# Editing an antibody Fv against gluconate 2-dehydrogenase

Target, gluconate 2-dehydrogenase from the Terrabacteria group (possibly one domain): MADTFLDAHQRETIEAAMARVIPTDDTPGAREAGTIDFLDRYLSGIDYIYALPDGSGFETLTGPRALAWQQRVDHARSVYMSGVVELDKRADNAHGRPFVDLDDGQQDDVLRGLERGTTAPTINYGGPEEPALQQTNAESDLDFFGLLVTHTRQGFLADPIYGGNRGQVGWQTIGFPGPKDLAEVHTGQYTTRQYFSDNPTHRSLQEPS

Starting Fv (heavy chain H: and light chain L:, each numbered sequentially; unprefixed residues are the target's): VH: QVQLKESGPGLVAPSQSLSITCTVSGFPLTSYDVNWVRQPPGKGLEWLGMISSNGKTNYNSALKSRLSISKDNSKSQVFLKMNSLHTDDTARYYCARFLPYYPDYWGQGTTLTVSS VL: DIQMTQSPASLSASVGETVTITCRASGNAQMQLAWYQQKQGKSPQLLVYYAFPKEDGVPSRFSGSGSGTQYSLKINSLQPEDFGSYYCQHDGSSPKTFGGGTKLEIK

The predicted pose of the binder on its target:
């Protein structure tokens, strides 16, 4: 099954950048959650967009929906491919090495330089008065930094069937109880939207603890 | 400043061996791949092979039996060796730092003439 | 190994015209494709990487596009400095195969 898109360098570079968005500290970060796997599967094509309710796989998209999602995937592919080069350009100009060879502080400096240009909305995983977990703006409007942040957070908190949230580590980090098995998630019994609306004592992923 | 500079013998007789040195500056060979490309007079570019940051090599399959690429990280040098030269090996030889490692840098190239 | 078939091999055009150069990959190149310009007597210069992003300093009249097995370089409103040779390259994993080239000449 062709479920990847990124080459080794692209994958390693984006994974390092995701680890700066949700770092490993007292709790697991993007690396432990495998958020790079979420992204690589999303970029692989339109075969992994909507999980089937019984958890057996994914819906086959056809017609106008397939066209629209292929355009979104194509856009994301181009943004990430140019974004990897931009990370390496900035890393080389500032530090004489590729982004992956930089230390954490240097990687943060590079990413901070990209942050100023983003118009991406903040994704809130907060209480009942906050928007739903799903992003509220179209991905086609996001630059590299906006997509990186959005997909890192989605990969950290999405249903593991999509490739991230490995071992439910993202859900455990925010105190989301999770189902006894994933069938309940795939059938819509546990949607992250309702959990975040009904459990205001959990903290937003965007809020440092 | 990033630079790559090729140096080689210029003129070599057929059946002999070629050795070209690429001396790099401004970046460590432990962080970047280096590629070799040649261009015969009036013809197109031909990728010859590469040596990765970790020392792994890959070669153009048509030339693999005659090519060897190595490096000395401490001297910032990459070496191209080619055996059993033919007049068809007459070309300008480049070393270059390609994607995925941006920015892209090429040497000026060095001309090899193989003549009887 | 992915082979790159570049066309046309030569192209004559006037200043101000728009031209398109194409590369066909023998398999899905996954947008791992670069375009180079080479002026006579000079080293190749990167124009486009990963199918469409442009190298710094490349004029807006250059654009790359494509996916899968079909890729193109378009040059709008040709300028005198655009004449020379153009090459596509599969820039993913090895081998990093070049196309056969296109000589763009003034008409």
């Amino acid at each position: 099954m062709a479920d990847t898109f990124l080459d080794a360098h692209q994958r390693e570079t984006i994974e390092a950048a995701m680890a700066r968005v949700i770092p490993t500290d007292d709790t697991p970060g993007a690396r432990e959650a495998g958020t790079i796997d979420f992204l690589d599967r999303y970029l692989s094509g339109i075969d992994y967009i909507y999980a089937l309710p019984d958890g057996s796989g994914f819906e086959t998209l056809t017609g106008p929906r397939a066209l629209a999602w292929q355009q979104r995937v194509d856009h994301a592919r181009s943004v990430y491919m140019s974004g990897v080069v931009e990370l390496d350009k900035r890393a080389d100009n500032a530090h004489g090495r590729p982004f992956v060879d930089l230390d954490d502080g240097q990687q943060d400096d590079v990413l901070r330089g990209l942050e100023r240009g983003t118009t991406a909305p903040t994704i809130n995983y907060g209480g009942p008065e906050e928007p739903a977990l799903q992003q509220t703006n179209a991905e086609s409007d996001l630059d590299f930094f906006g997509l990186l942040v959005t997909h890192t957070r989605q990969g950290f908190l999405a249903d593991p069937i999509y490739g991230g949230n490995r071992g439910q580590v993202g859900w455990q980090t925010i105190g989301f109880p999770g189902p006894k098995d994933l069938a309940e998630v795939h059938t819509g019994q546990y949607t992250t939207r309702q959990y975040f609306s009904d459990n205001p004592t959990h903290r937003s992923l965007q809020e440092p603890s | 400043q990033v630079q790559l500079k090729e140096s080689g013998p210029g003129l070599v007789a057929p059946s002999q061996s070629l050795s070209i040195t690429c001396t790099v500056s401004g970046f460590p060979l432990t962080s970047y791949d280096v590629n070799w490309v040649r261009q015969p007079p009036g013809k197109g570019l031909e990728w010859l092979g590469m040596i990765s940051s970790n020392g792994k090599t890959n070669y153009n399959s048509a030339l693999k039996s005659r090519l060897s690429i190595s490096k000395d990280n401490s001297k910032s040098q990459v070496f191209l060796k080619m055996n059993s030269l033919h007049t068809d090996d007459t070309a300008r030889y480049y070393c270059a730092r390609f994607l995925p490692y941006y920015p892209d840098y090429w040497g000026q190239g060095t001309t090899l003439t193989v003549s009887s | 190994d992915i082979q790159m078939t570049q066309s046309p091999a030569s192209l004559s055009a006037s200043v101000g015209e728009t031209v398109t150069i194409t590369c066909r990959a023998s398999g899905n190149a996954q947008m791992q494709l670069a375009w180079y310009q080479q002026k006579q007597g000079k080293s190749p210069q990167l124009l486009v990487y990963y199918a469409f992003p442009k190298e710094d300093g490349v004029p807006s009249r250059f654009s790359g596009s494509g996916s899968g097995t079909q890729y193109s370089l378009k040059i709008n409103s040709l300028q005198p400095e655009d004449f020379g040779s153009y090459y596509c390259q599969h820039d993913g994993s090895s081998p990093k195969t070049f196309g056969g080239g296109t000589k763009l000449e003034i008409k």

All structures and binding effects here come from computation, not measurement.

## Variant 1

Problem: The edit is H:Y to D at position 32. In the starting design, the current lead, this tyrosine hydrogen-bonds to target D92 and rests against R97 and P98. Is the variant a predicted upgrade or downgrade?

Solution: A large downgrade, with no reliable pose. Aspartate probably forfeits the ring's packing while bringing negative charge near D92.

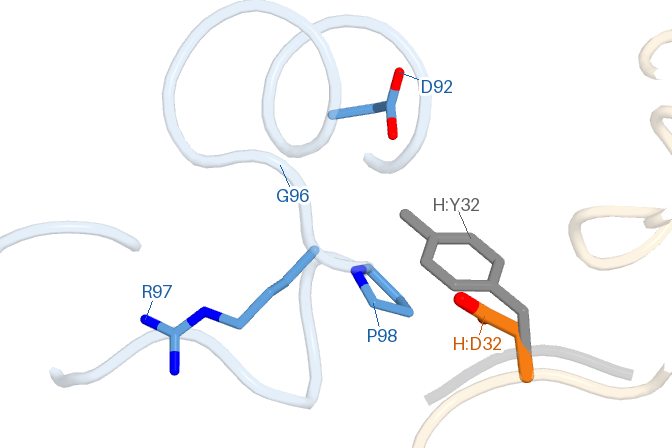
H:Y to D at position 32, overlaid on the earlier pose near D92, G96, R97 and P98, with the old side chain gray, the new orange and the target blue. Dashes in these pictures mark polar contacts in a single prediction; only those that persist from model to model count as bonds in the text.

## Variant 2

Problem: The edits are H:Y to E at position 102 and L:Q to L at position 32. H:Y102 lies against target V85 and K89; L:Q32 grazes D7 and Q10. Is binding predicted to improve?

Solution: No, it is far worse, and the model cannot place the binder confidently. Glutamate may be unwelcome near D88 and D92, but either edit could be responsible.

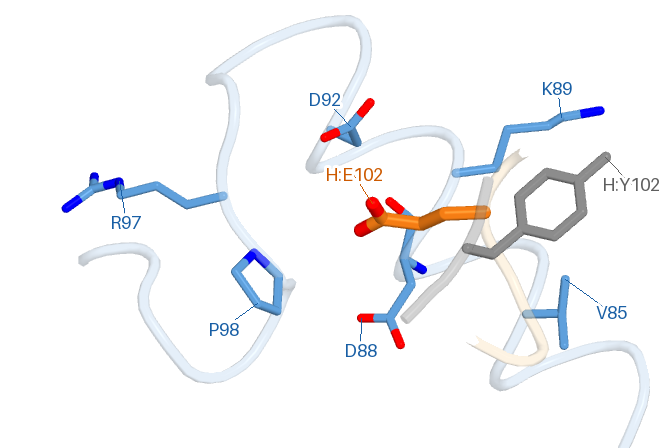
H:Y to E at position 102, overlaid on the earlier pose near V85, D88, K89 and D92.

## Variant 3

Problem: The edits are H:R to S at position 97 and L:Y to F at position 50. H:R97 forms a salt bridge with target D92; L:Y50 covers M81 and V85. In your view, will the modelled binder stick better?

Solution: No, predicted binding is much worse, without a dependable pose. Losing the salt bridge is a likelier cause than losing the hydroxyl, though the edits are not separated.

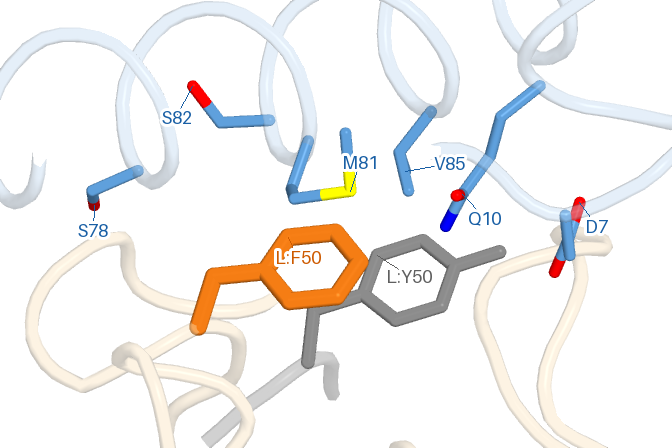
L:Y to F at position 50, near Q10, M81, S82 and V85.

## Variant 4

Problem: The edits are H:P to N at position 100 and L:Q to R at position 32. H:P100 sits against target H9; L:Q32 only brushes D7 and Q10. Is predicted binding worse or better?

Solution: Better, and this becomes the current lead. H:N100 hydrogen-bonds to the V84 backbone and packs against V84 and V85. L:R32 forms a salt bridge with D7 and a hydrogen bond to the F5 backbone. H:L99 also gains packing on D88 and K89, while H:Y102 leaves K89. Both new side chains find polar partners, which plausibly explains their joint gain.

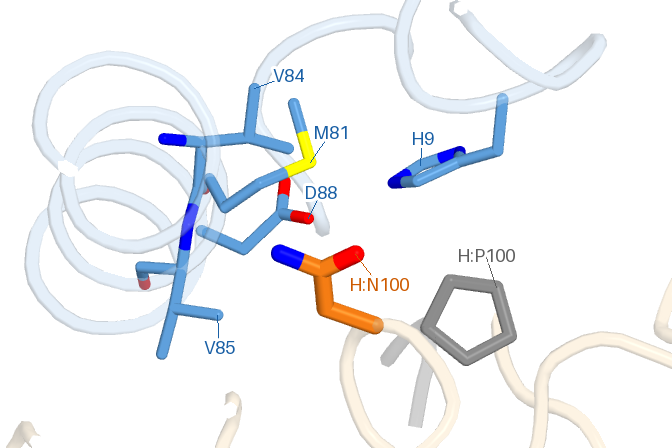
H:P to N at position 100, near H9, V84, V85 and D88.

## Variant 5

Problem: The edit is L:P to F at position 53, where proline touches target S82. Is this a predicted upgrade or downgrade?

Solution: An upgrade, carried into the current lead. L:F53 reaches both S78 and S82, and H:L99 gains contact with D92, although L:Y49 loses S82. The larger ring probably covers more of the target helix.

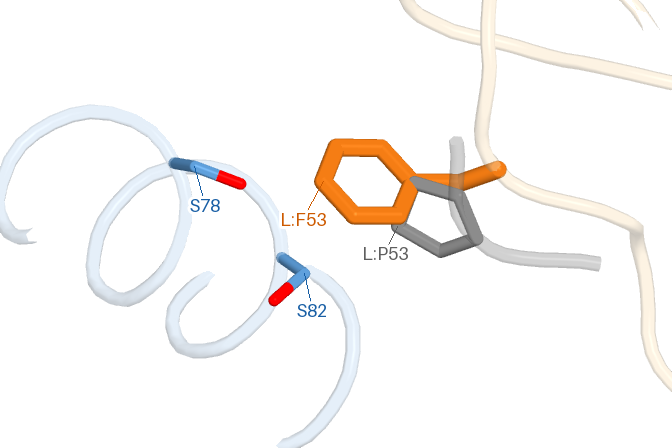
L:P to F at position 53, near S78 and S82.

## Variant 6

Problem: The edits are L:R to S at position 32, L:Y to Q at 49, L:Y to M at 50 and L:F to W at 53. L:R32 pairs with target D7, and L:Y49 touches V85. L:Y50 bonds to Q10 and touches M81, while L:F53 covers S78 and S82. Does the model expect better binding?

Solution: No, far worse, and no trustworthy pose emerges. Removing a salt bridge and two tyrosine rings together probably strips too much from the light chain's grip.

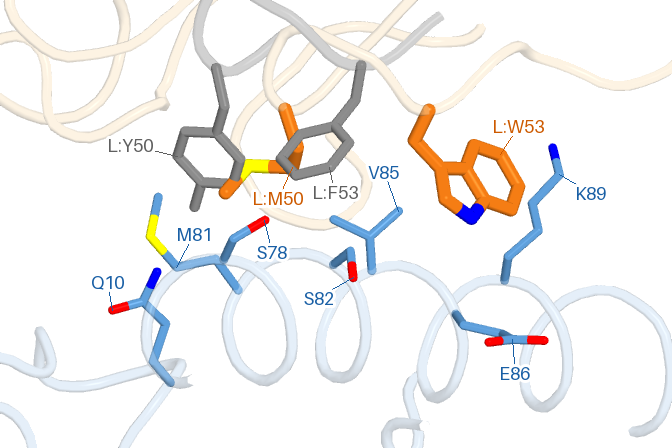
L:F to W at position 53 and L:Y to M at 50, near Q10, S78, M81, S82 and V85.

## Variant 7

Problem: The edits are H:Y to H at positions 32 and 101, L:Y to R at 50 and L:E to R at 55. H:Y32 binds target D92, G96, R97 and P98; H:Y101 bonds to D7. L:Y50 contacts Q10 and M81, and L:E55 pairs with K89. Would you expect tighter modelled binding?

Solution: No, it is predicted to be much weaker, with the pose uncertain. L:R55 may repel K89, but three tyrosines are also lost, so no single cause can be assigned.

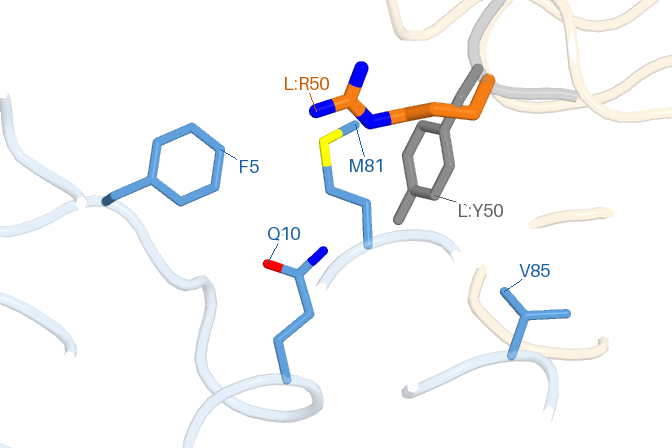
L:Y to R at position 50, overlaid on the earlier pose near F5, Q10, M81 and V85.

## Variant 8

Problem: The edit is H:R to G at position 97, where arginine forms a salt bridge with target D92. Is computed binding worse or better?

Solution: Far worse, with no convincing pose. This lone edit suggests that the charge pair anchors the interface, consistent with variant 3. Glycine may also loosen the loop's base.

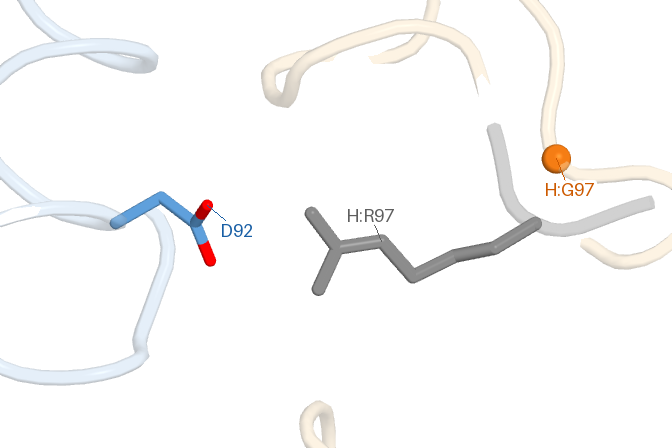
H:R to G at position 97, overlaid on the earlier pose near D92.

## Variant 9

Problem: The edits are H:F to G at position 98, H:Y to M at 102, L:A to I at 29 and L:S to E at 93. None of these residues touches the target consistently in the current lead. Is this a predicted upgrade or downgrade?

Solution: An upgrade, and all four edits join the current lead. Only H:M102 reaches the target, grazing V85. L:Y49 gains K89, and L:Y50 gains S82 and V85 but loses its Q10 bond. H:Y101 loses packing on D7, and L:F53 on S78. The edited residues' contacts do not explain the gain; the loops may settle differently.

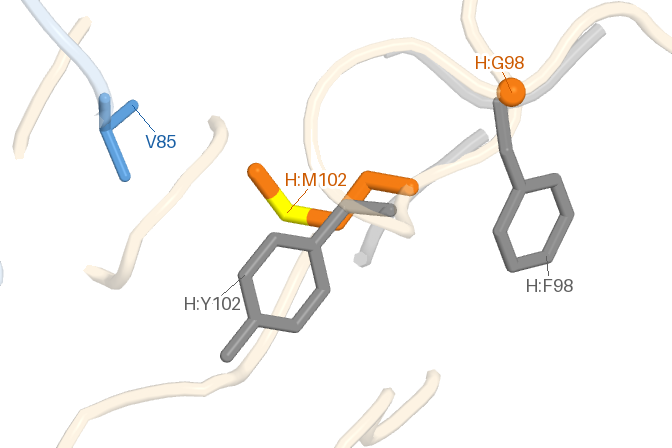
H:Y to M at position 102 and H:F to G at 98, with V85.

## Variant 10

Problem: The edits are H:Y to F at position 32 and L:Y to W at 49. H:Y32 hydrogen-bonds to target D92 and the G96 and R97 backbone, and packs on D92, R97 and P98. L:Y49 lies against V85 and K89. Is better binding predicted?

Solution: No, worse. H:F32 packs against G96, R97 and P98 but makes no hydrogen bonds. L:W49 trades K89 for S82. The missing H:Y32 hydroxyl probably matters, though tryptophan may contribute too.

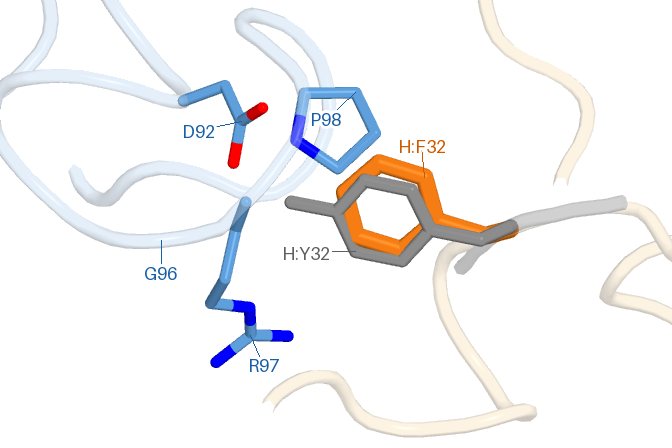
H:Y to F at position 32, near D92, G96, R97 and P98.

## Variant 11

Problem: The edits are H:S to N at position 31 and L:Y to E at 49. H:S31 touches target P98 and bonds to D101; L:Y49 rests on V85 and K89. What is your view: does predicted binding improve?

Solution: No, it becomes much worse. H:N31 keeps the D101 bond but moves from P98 to R97. L:E49 touches V85 and forms a salt bridge with K89, while H:N100 loses a bond to D88. The new charge pair may not repay the lost ring, although the edits are not separated.

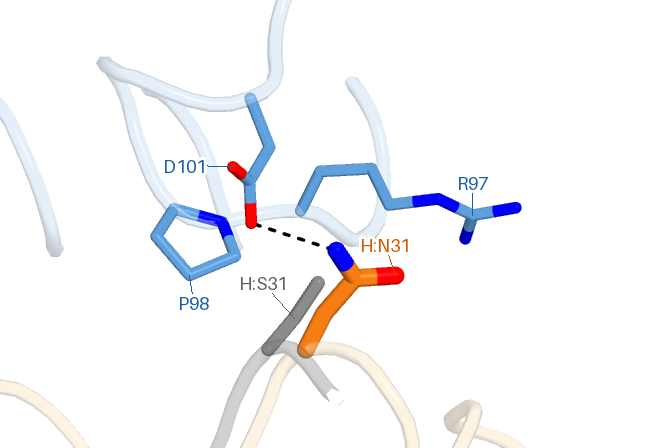
H:S to N at position 31, near R97, P98 and D101.

## Variant 12

Problem: The edits are H:Y to N at position 32 and L:E to Q at 55. H:Y32 binds target D92 and the loop from G96 to P98; L:E55 pairs with K89. Is modelled binding worse or better?

Solution: Far worse, and the binder has no well-defined placement. Asparagine is probably too short to replace tyrosine, and glutamine lacks the charge that complements K89. Either loss could matter.

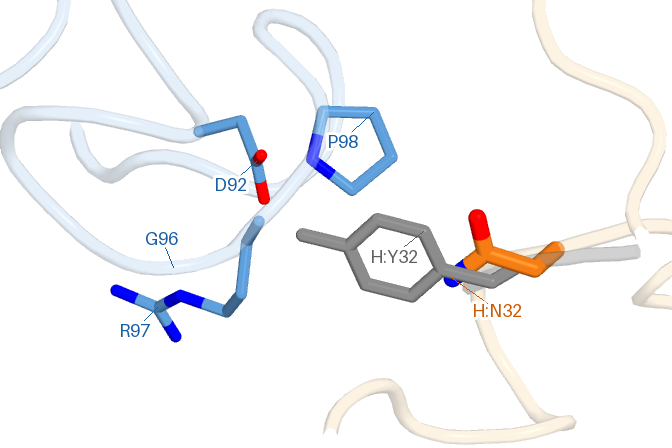
H:Y to N at position 32, near D92, G96, R97 and P98.

## Variant 13

Problem: The edits are H:N to L at position 100, H:M to I at 102, L:Y to W at 50 and L:D to Q at 56. H:N100 bonds to target D88 and the V84 backbone and touches V85, which H:M102 grazes. L:Y50 covers M81, S82 and V85, and L:D56 bonds to N93. Is this a predicted upgrade or downgrade?

Solution: A downgrade. H:L100 packs against H9, V84, V85 and D88 without hydrogen bonds, and L:Q56 only skims N93. H:I102 and L:W50 keep their predecessors' contacts. The added packing seems not to offset the lost bonds.

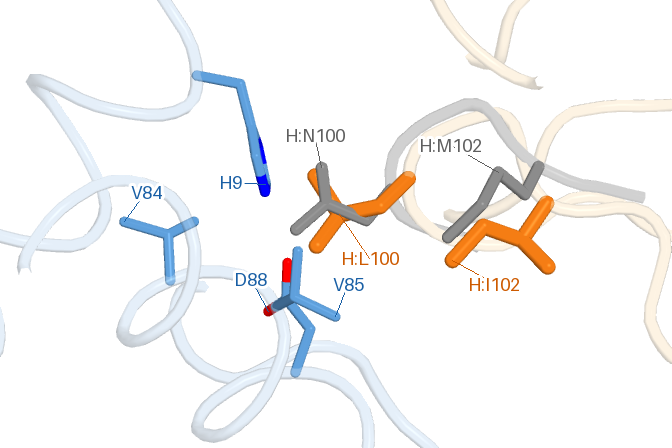
H:N to L at position 100 and H:M to I at 102, near H9, V84, V85 and D88.

## Variant 14

Problem: The edit is L:Y to R at position 49, a framework site lying against target V85 and K89. Does the model predict better binding?

Solution: No, worse. L:R49 keeps only V85. Despite new light-chain bonds to Q10, H:Y32 loses its backbone bonds to G96 and R97. Arginine probably suits K89 poorly, whereas a neutral ring can lie along the lysine's carbon chain.

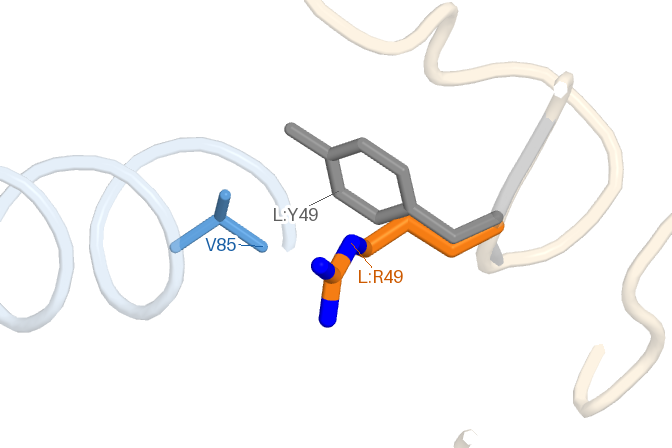
L:Y to R at position 49 beside V85, with the old binder overlaid on the new pose.

## Variant 15

Problem: The edits are H:Y to R at position 32, H:D to N at 104, L:Y to F at 50 and L:E to W at 55. H:Y32 binds target D92 and the adjoining loop, and H:D104 sits near the like-charged D92. L:Y50 covers M81, S82 and V85; L:E55 pairs with K89. Would you expect the modelled binder to stick better?

Solution: No, predicted binding is much worse, and the pose moves. H:R32 pairs with D92 and touches P98 but lacks the backbone bonds. H:N104 makes no lasting contact, L:F50 keeps only M81, and L:W55 packs on V85 and K89. The H:S31 bond to D101 and the H:N100 bond to D88 disappear. These losses probably outweigh any relief of charge repulsion.

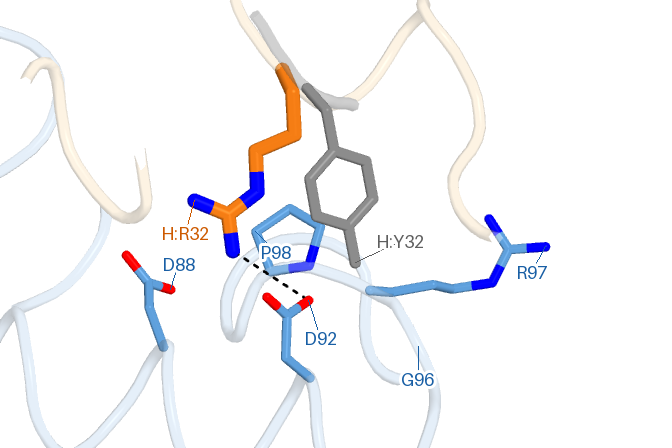
H:Y to R at position 32, near D88, D92, G96, R97 and P98.

## The resulting design

Variant 9, carrying the edits of variants 4 and 5, is best overall. Its predicted binding is far better than the start's, with a confidently modelled interface.

Final sequence: VH: QVQLKESGPGLVAPSQSLSITCTVSGFPLTSYDVNWVRQPPGKGLEWLGMISSNGKTNYNSALKSRLSISKDNSKSQVFLKMNSLHTDDTARYYCARGLNYMPDYWGQGTTLTVSS VL: DIQMTQSPASLSASVGETVTITCRASGNIQMRLAWYQQKQGKSPQLLVYYAFFKEDGVPSRFSGSGSGTQYSLKINSLQPEDFGSYYCQHDGESPKTFGGGTKLEIK

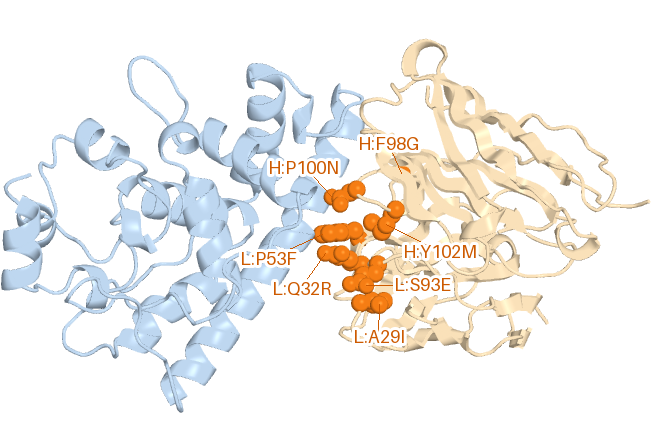
The whole final complex, with the target pale blue, the binder pale orange and side chains that differ from the start as orange spheres.

## What this target wants

The predictions favor holding target D92 with both the charge of H:R97 and the hydroxyl of H:Y32, whose ring also rests on R97 and P98. These positions have the clearest single-edit support. Nearby, the small, polar H:S31 bonds to D101.

Along the helix, they favor aromatic side chains at L:49, L:50 and L:53, covering M81, S82, V85 and K89. H:L99 adds nonpolar packing. Polar partners complete the fit: H:N100 for D88 and the V84 backbone, H:Y101 for D7, L:E55 for K89 and L:D56 for N93. L:R32 arrives in an improved variant, but its D7 salt bridge is not among the final contacts.

The predictions argue against replacing H:Y32 or H:R97, or putting a charge at L:49. More tentatively, since the evidence comes from combined edits, they discourage removing the acid at L:55 or trading the hydrogen bonds of H:N100 for nonpolar packing.